# Reading the interface between a minibinder and an anti-anti-sigma factor

A lone tyrosine marks the binding site on this target, the anti-anti-sigma regulatory factor from Actinomycetes. It sits in a loop with acidic neighbours, while helices bearing serines and hydrophobic side chains form much of the remaining site.

The target sequence is: MTTPLTLTLGRRPDGTVLLTAVGEIDMSNSRELAAALADTAGPLVLDLTDVEYLDSAGLSVLFPHADRIELIANPLLEPVLTISGLTDLTTVRGT

The starting design, a helical minibinder of 94 residues, is: HIYAAALQKFLRLFADHPGGFEEFFRREHELYREFREKLREGMSREEVRRELRERLLEALEEVFRENLGDSGEYSDEFLEILADFFAIVFFLQN

Structure prediction before any mutation:
């Protein structure tokens, strides 16, 4: 029914919250990502390394949190993150 | 940062209209599926870009009119910027 998306919440050794996404992010599942982000506070690393699709619905979920997230992206997502301007609002790291 | 500003304004204008926000992205999702199929069937990328942009603009106009009316809160240029952005996102992901 929904596009497959797996979200895993954890912490790095330095205590930074780490949210890892695997799969595809679109309108069918973006609410799950929004809820996961809302359940966290403070600085967060969002790991998109294994995300193969990110459209405007997914981007819209990220913008309210841009000032506190660091993105780990991959080459597939870097153009969409760049054109949206999200890379100018967050710290973005490649794979 | 024209697209970031446009998307943020869209989010602000629809803060009290979550149904309209959801309705636009539902329509966008359906359009993305339709035009993904058109690419697979051999329609040129330039023709898909032009037609998808027009369809996205029509959807934006309808959703904005239904939720915000013909108020001065947004312009035709603003909607065209959003349509451009959503069409570009399609091509970056397909």
């Amino acid at each position: 029914m929904t596009t497959p998306l797996t979200l895993t919440l954890g912490r790095r050794p330095d205590g930074t919250v780490l949210l890892t996404a695997v799969g595809e992010i679109d309108m069918s599942n973006s609410r799950e990502l929004a809820a996961a982000l809302a359940d966290t506070a403070g600085p967060l690393v969002l790991d998109l390394t294994d995300v193969e699709y990110l459209d405007s619905a997914g981007l819209s979920v990220l913008f309210p949190h841009a000032d506190r997230i660091e993105l780990i992206a991959n080459p597939l997502l870097e153009p969409v993150l760049t054109i949206s301007g999200l890379t100018d609002l967050t710290t973005v790291r490649g794979t | 940062h024209i697209y970031a500003a446009a998307l943020q304004k869209f989010l602000r204008l629809f803060a009290d209209h979550p149904g309209g926000f959801e309705e636009f992205f539902r329509r966008e999702h359906e359009l993305y599926r339709e035009f993904r199929e058109k690419l697979r069937e051999g329609m040129s990328r330039e023709e898909v870009r032009r037609e998808l942009r027009e369809r996205l603009l029509e959807a934006l106009e309808e959703v904005f009119r239904e939720n915000l009316g013909d108020s001065g809160e947004y312009s035709d240029e603003f909607l065209e910027i959003l349509a451009d952005f959503f069409a570009i996102v399609f091509f970056l992901q397909n």

All structures and binding changes here come from computational prediction, with nothing measured at the bench. Each trial makes one mutation in the current lead, the best design so far, and is judged against it.

Trial 1. With F25L, in binder helix 2, the design is predicted to bind far more tightly. Leucine touches the same target residues as phenylalanine, M27, S56 and A57, while contacts along binder helix 1 shift. The smaller side chain may let the helices settle better, although the contacts alone do not explain so large a gain. This variant becomes the current lead.

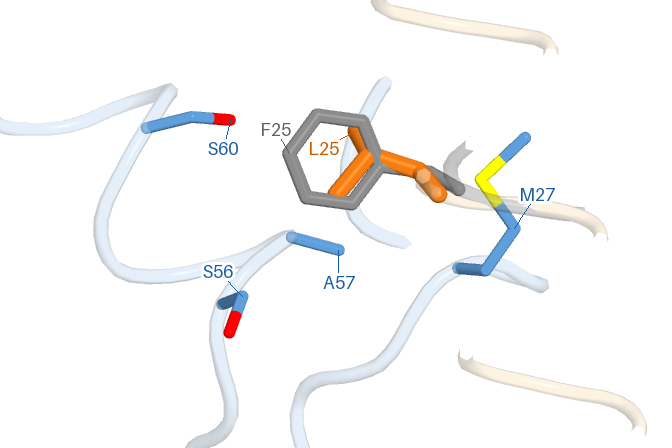
F25L, with the old side chain in gray, the new one in orange, and target residues M27, S56, A57 and S60 in blue. Only one of the repeated predictions is pictured each time, with dashes for its possible hydrogen bonds; the discussion ignores those that don't recur across predictions.

Trial 2. L7F, in helix 1, outperforms the current lead in silico by a wide margin. Leucine reaches target F63 and S84; phenylalanine keeps both and adds S56 and L59. Binder Q8 also gains contact with target F63 and a hydrogen bond to the S84 backbone. The broad ring probably fills space between the target's helices that leucine leaves open. The mutation is carried forward.

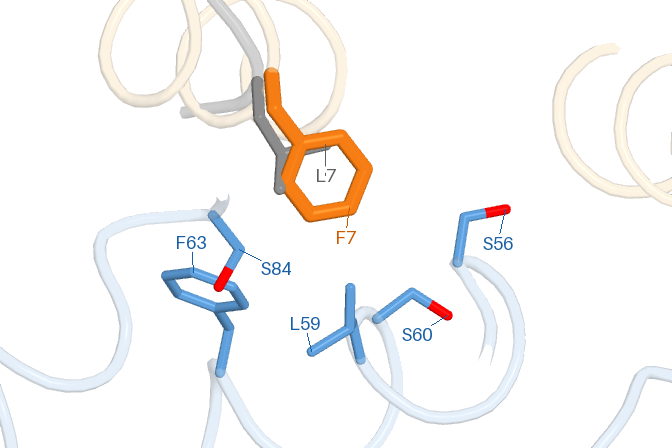
L7F beside target S56, L59, S60, F63 and S84.

Trial 3. One helical turn along, L11F is predicted to bind more weakly. The ring retains leucine's contacts with target S60 and F63 and adds P64, but binder Q8 loses its hydrogen bond and binder R26 leaves target M27. Extra bulk here may displace other parts of the interface, so L11 stays.

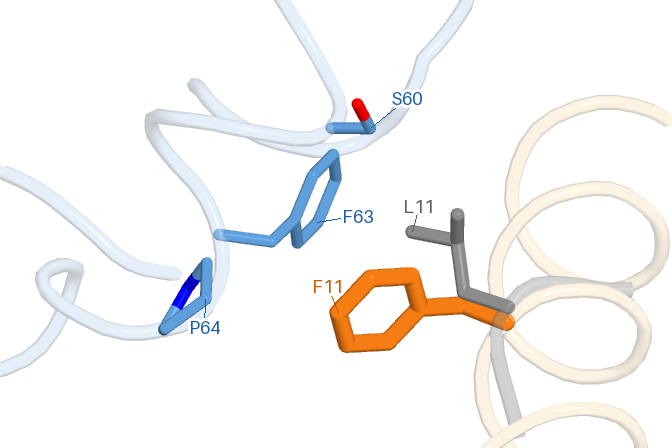
L11F beside target S60, F63 and P64.

Trial 4. F7V underperforms sharply in silico. Valine holds on to target F63 but gives up S56, L59 and S84, and binder A4 and Q8 lose their hydrogen bonds to the target backbone. It appears too short to span the space the ring occupies. F7 is retained.

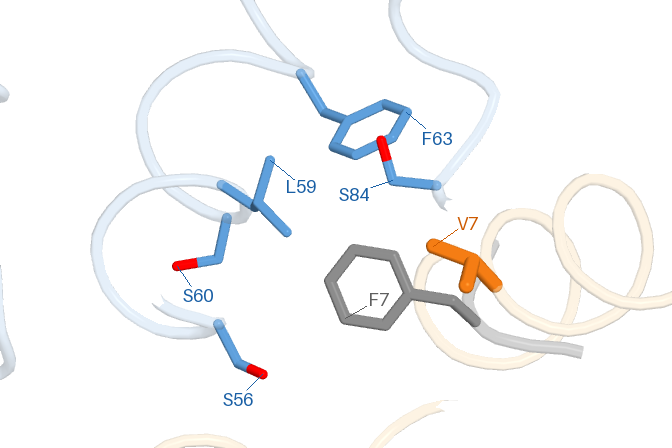
F7V with target S56, L59, S60, F63 and S84.

Trial 5. F86Q, in helix 4, leaves predicted binding about the same. A ring resting against target S56 gives way to an amide that hydrogen-bonds to it. Serine is small and polar, so one interaction plausibly compensates for the other. The current lead keeps F86.

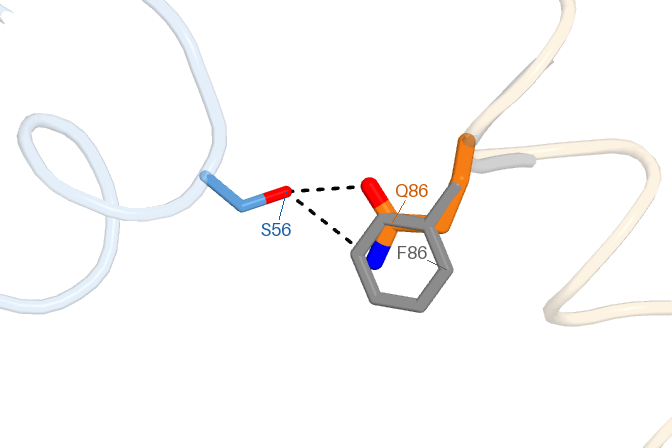
F86Q next to target S56.

Trial 6. Near the end of helix 4, Q93F yields a design predicted to bind more tightly. Glutamine lies against target Y53 and L54 and hydrogen-bonds to the L54 backbone. Phenylalanine sacrifices that bond, keeps both neighbours, and extends to target L76, L77 and V80. Covering this hydrophobic patch seems to be worth more than the polar link, and F93 joins the current lead.

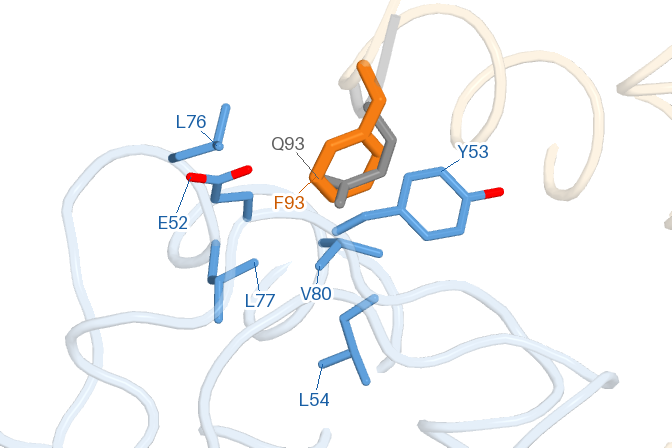
Q93F among target Y53, L54, L76, L77 and V80.

Trial 7. Y3W, in helix 1, performs on a par with the current lead in silico. Either aromatic side chain leans on target I83, and the larger tryptophan finds no additional partner. Y3 remains.

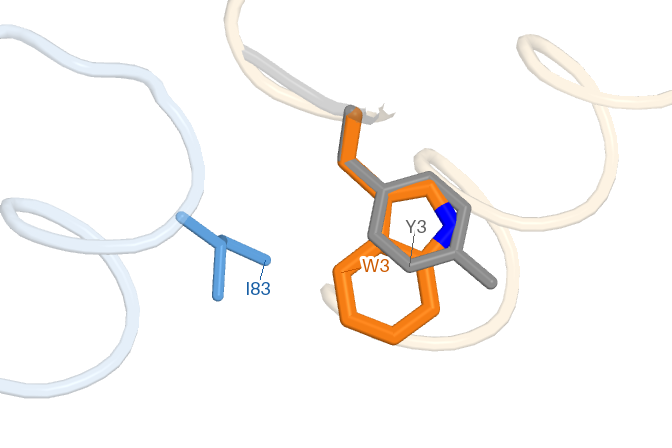
Y3W next to target I83.

Trial 8. The V89P variant is predicted to bind far more weakly. From helix 4, valine meets target D55 and V80. Proline keeps only D55, and binder F93 also loses target V80 while picking up E52. Because proline lacks the backbone NH used in helical hydrogen bonding, it may distort this segment and shift F93. The mutation is dropped.

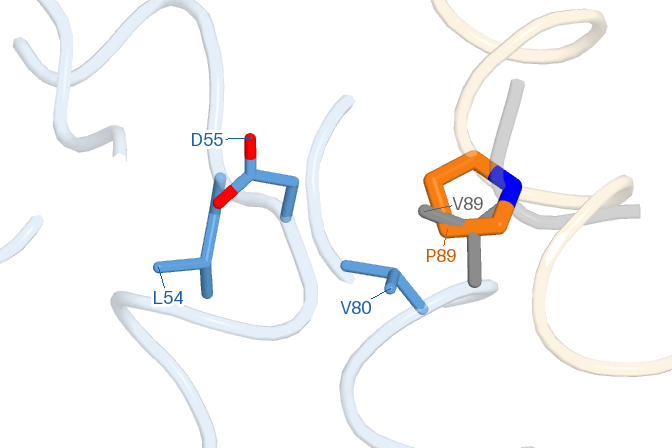
V89P with target L54, D55 and V80.

Trial 9. In silico, F7I underperforms by a large margin. Isoleucine touches target F63 and S84 but misses S56 and L59, and the hydrogen bonds from binder helix 1 rearrange. Leucine, valine and isoleucine all fall short of phenylalanine here, suggesting that reach and shape matter beyond hydrophobicity. F7 stays.

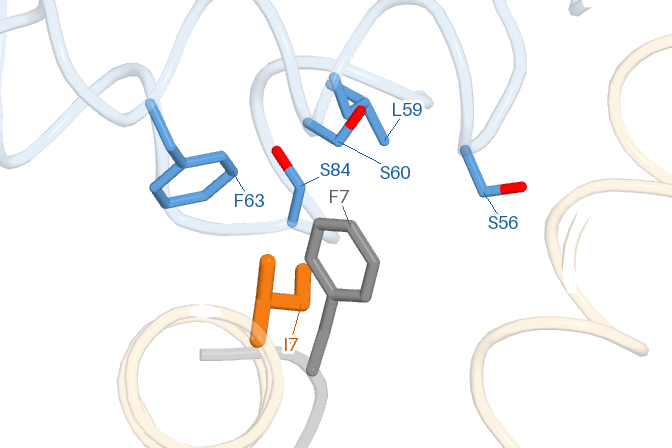
F7I among target S56, L59, S60, F63 and S84.

Trial 10. Predicted binding holds steady with F85L, in helix 4. Leucine preserves the contact with target I83 but loses S84, and binder F86 comes away from target S56. Those lost contacts appear to contribute little. The current lead retains F85.

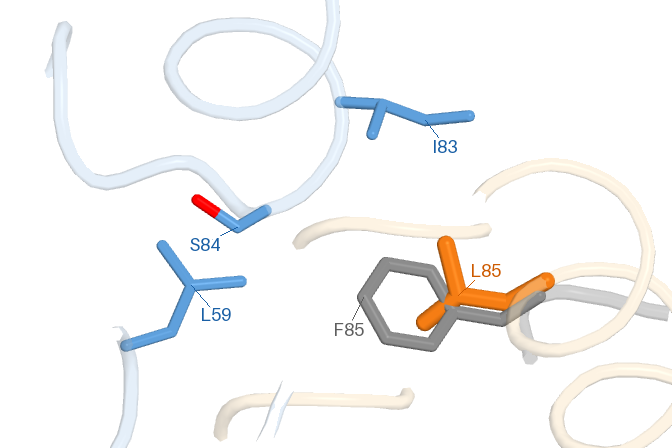
F85L beside target L59, I83 and S84.

Trial 11. R36L, in helix 2, makes no appreciable difference in silico. Arginine hydrogen-bonds to target Y53, whereas leucine has no lasting contact with the target. The bond may be worth little because water can satisfy the same groups. R36 is kept.

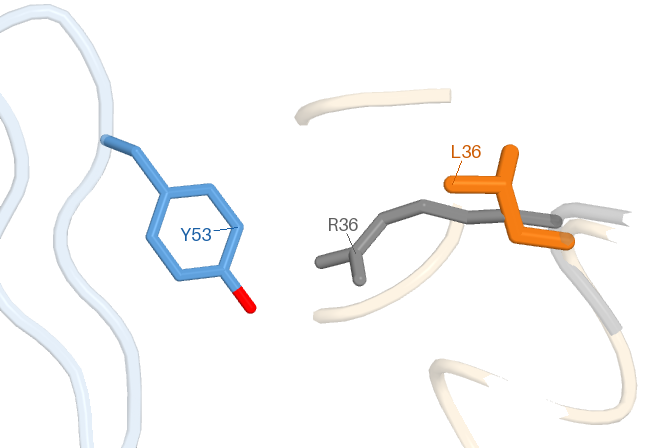
R36L near target Y53.

Trial 12. With I88T, in helix 4, the design is predicted to bind about as tightly as before. Threonine is branched like isoleucine and still meets target I83, which may be why its added polarity is tolerated. The mutation is not adopted.

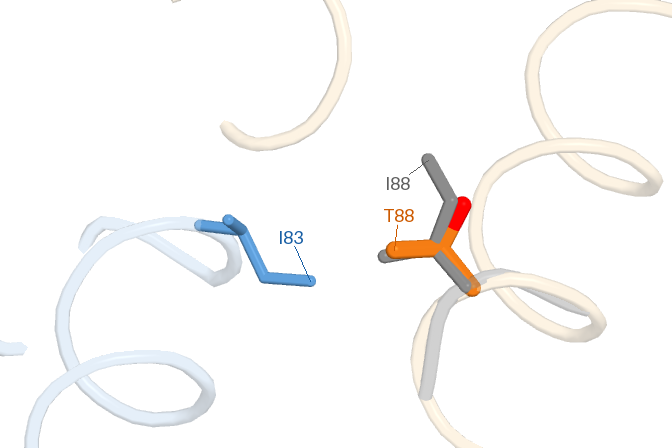
I88T next to target I83.

Trial 13. E61R, a charge reversal in helix 3, roughly matches the current lead in silico. Neither side chain makes a persistent contact with the target, consistent with a position outside the interface. E61 stays.

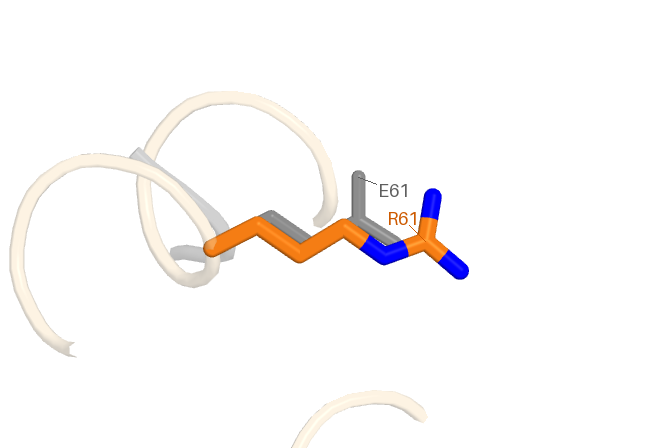
E61R, with no target residue close enough to be drawn.

Trial 14. E22D, in helix 2, has little effect on predicted binding. Glutamate lies against target M27, while the shorter aspartate instead forms a salt bridge with target R31. Binder H29 also loses its M27 contact, so the gain and losses may cancel. E22 remains.

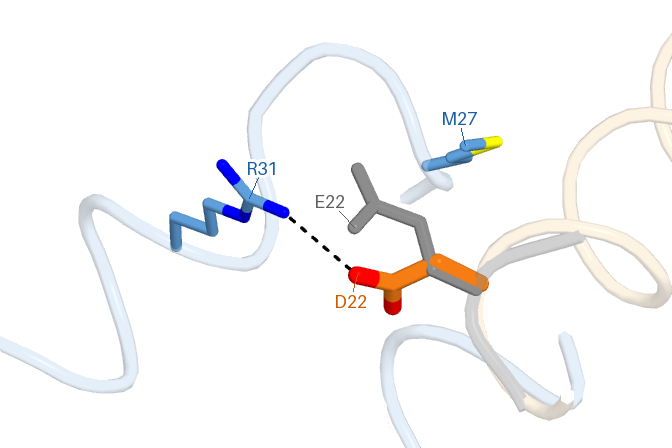
E22D with target M27 and R31.

Trial 15. Q8S, in helix 1, comes out about even in silico. Glutamine touches target F63 and hydrogen-bonds to the S84 backbone; serine does neither. These interactions look dispensable, which suggests that the benefit of L7F comes mainly from the ring itself. The current lead keeps Q8.

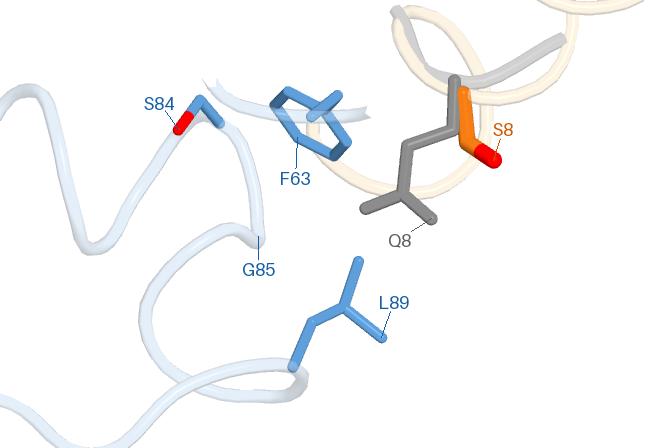
Q8S with target F63, S84, G85 and L89.

Trial 16. R36E leaves predicted affinity essentially unchanged. The hydrogen bond to target Y53 disappears again, and glutamate finds no stable replacement. Positive, nonpolar and negative side chains thus fare alike at this position, and R36 stays.

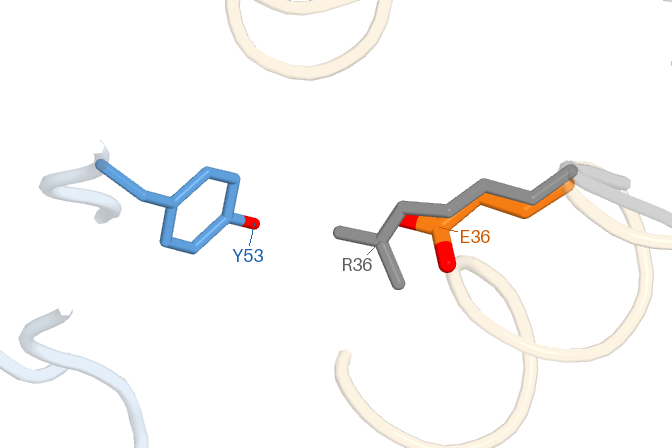
R36E near target Y53.

Trial 17. Y32E, in helix 2, is predicted to bind much more weakly. Tyrosine only grazes target Y53 and D55. Glutamate contacts Y53 and hydrogen-bonds to it, but brings a negative charge close to D55. Repulsion, perhaps with the cost of stripping water from a carboxylate, probably outweighs the new bond, even though binder E28 no longer sits close to target D55. Y32 is retained.

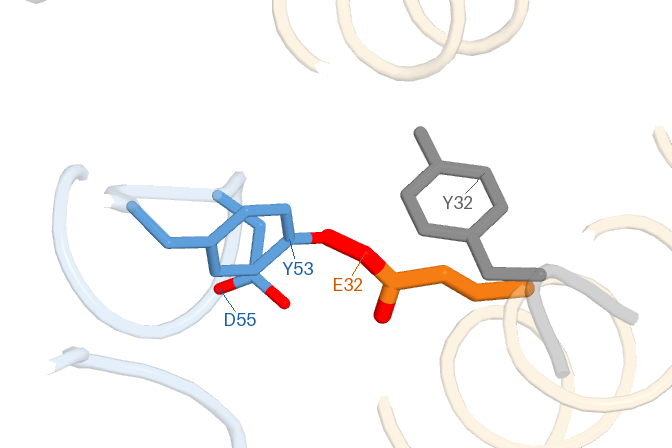
Y32E beside target Y53 and D55.

The best design overall combines F25L, L7F and Q93F. It is predicted to bind far more tightly than the start, and its interface is modelled with confidence.

Its sequence is: HIYAAAFQKFLRLFADHPGGFEEFLRREHELYREFREKLREGMSREEVRRELRERLLEALEEVFRENLGDSGEYSDEFLEILADFFAIVFFLFN

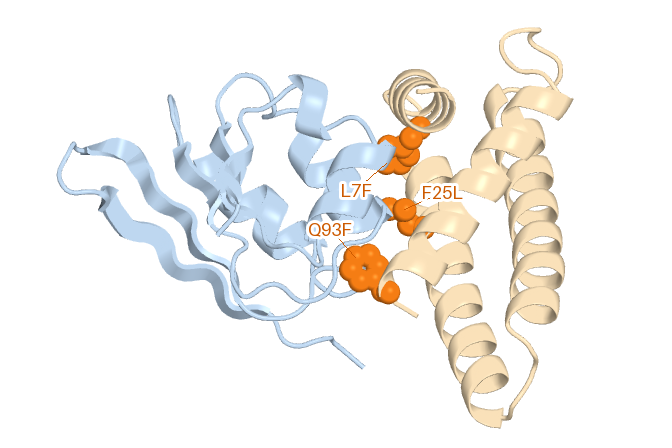
The whole final complex, with the target in pale blue, the binder in pale orange, and side chains that differ from the start as orange spheres.

What this target wants, according to the predictions, is well-fitted hydrophobic contact from binder helices 1, 2 and 4. They favor phenylalanine at binder position 7, spanning target S56, L59, F63 and S84, and another at position 93, reaching from target Y53 and L54 to L76, L77 and V80. Leucine is preferred to phenylalanine at binder position 25, against target M27, S56 and A57, and at position 11, against target S60 and F63. Valine suits binder position 89, beside target D55 and V80.

Binder positions 3, 8, 22, 36, 61, 85, 86 and 88 tolerate the individual mutations tried, including several that add or remove a polar interaction. The predictions argue against smaller aliphatic side chains at binder position 7, extra bulk at 11 or 25, proline at 89, and a negative charge at 32, next to target D55.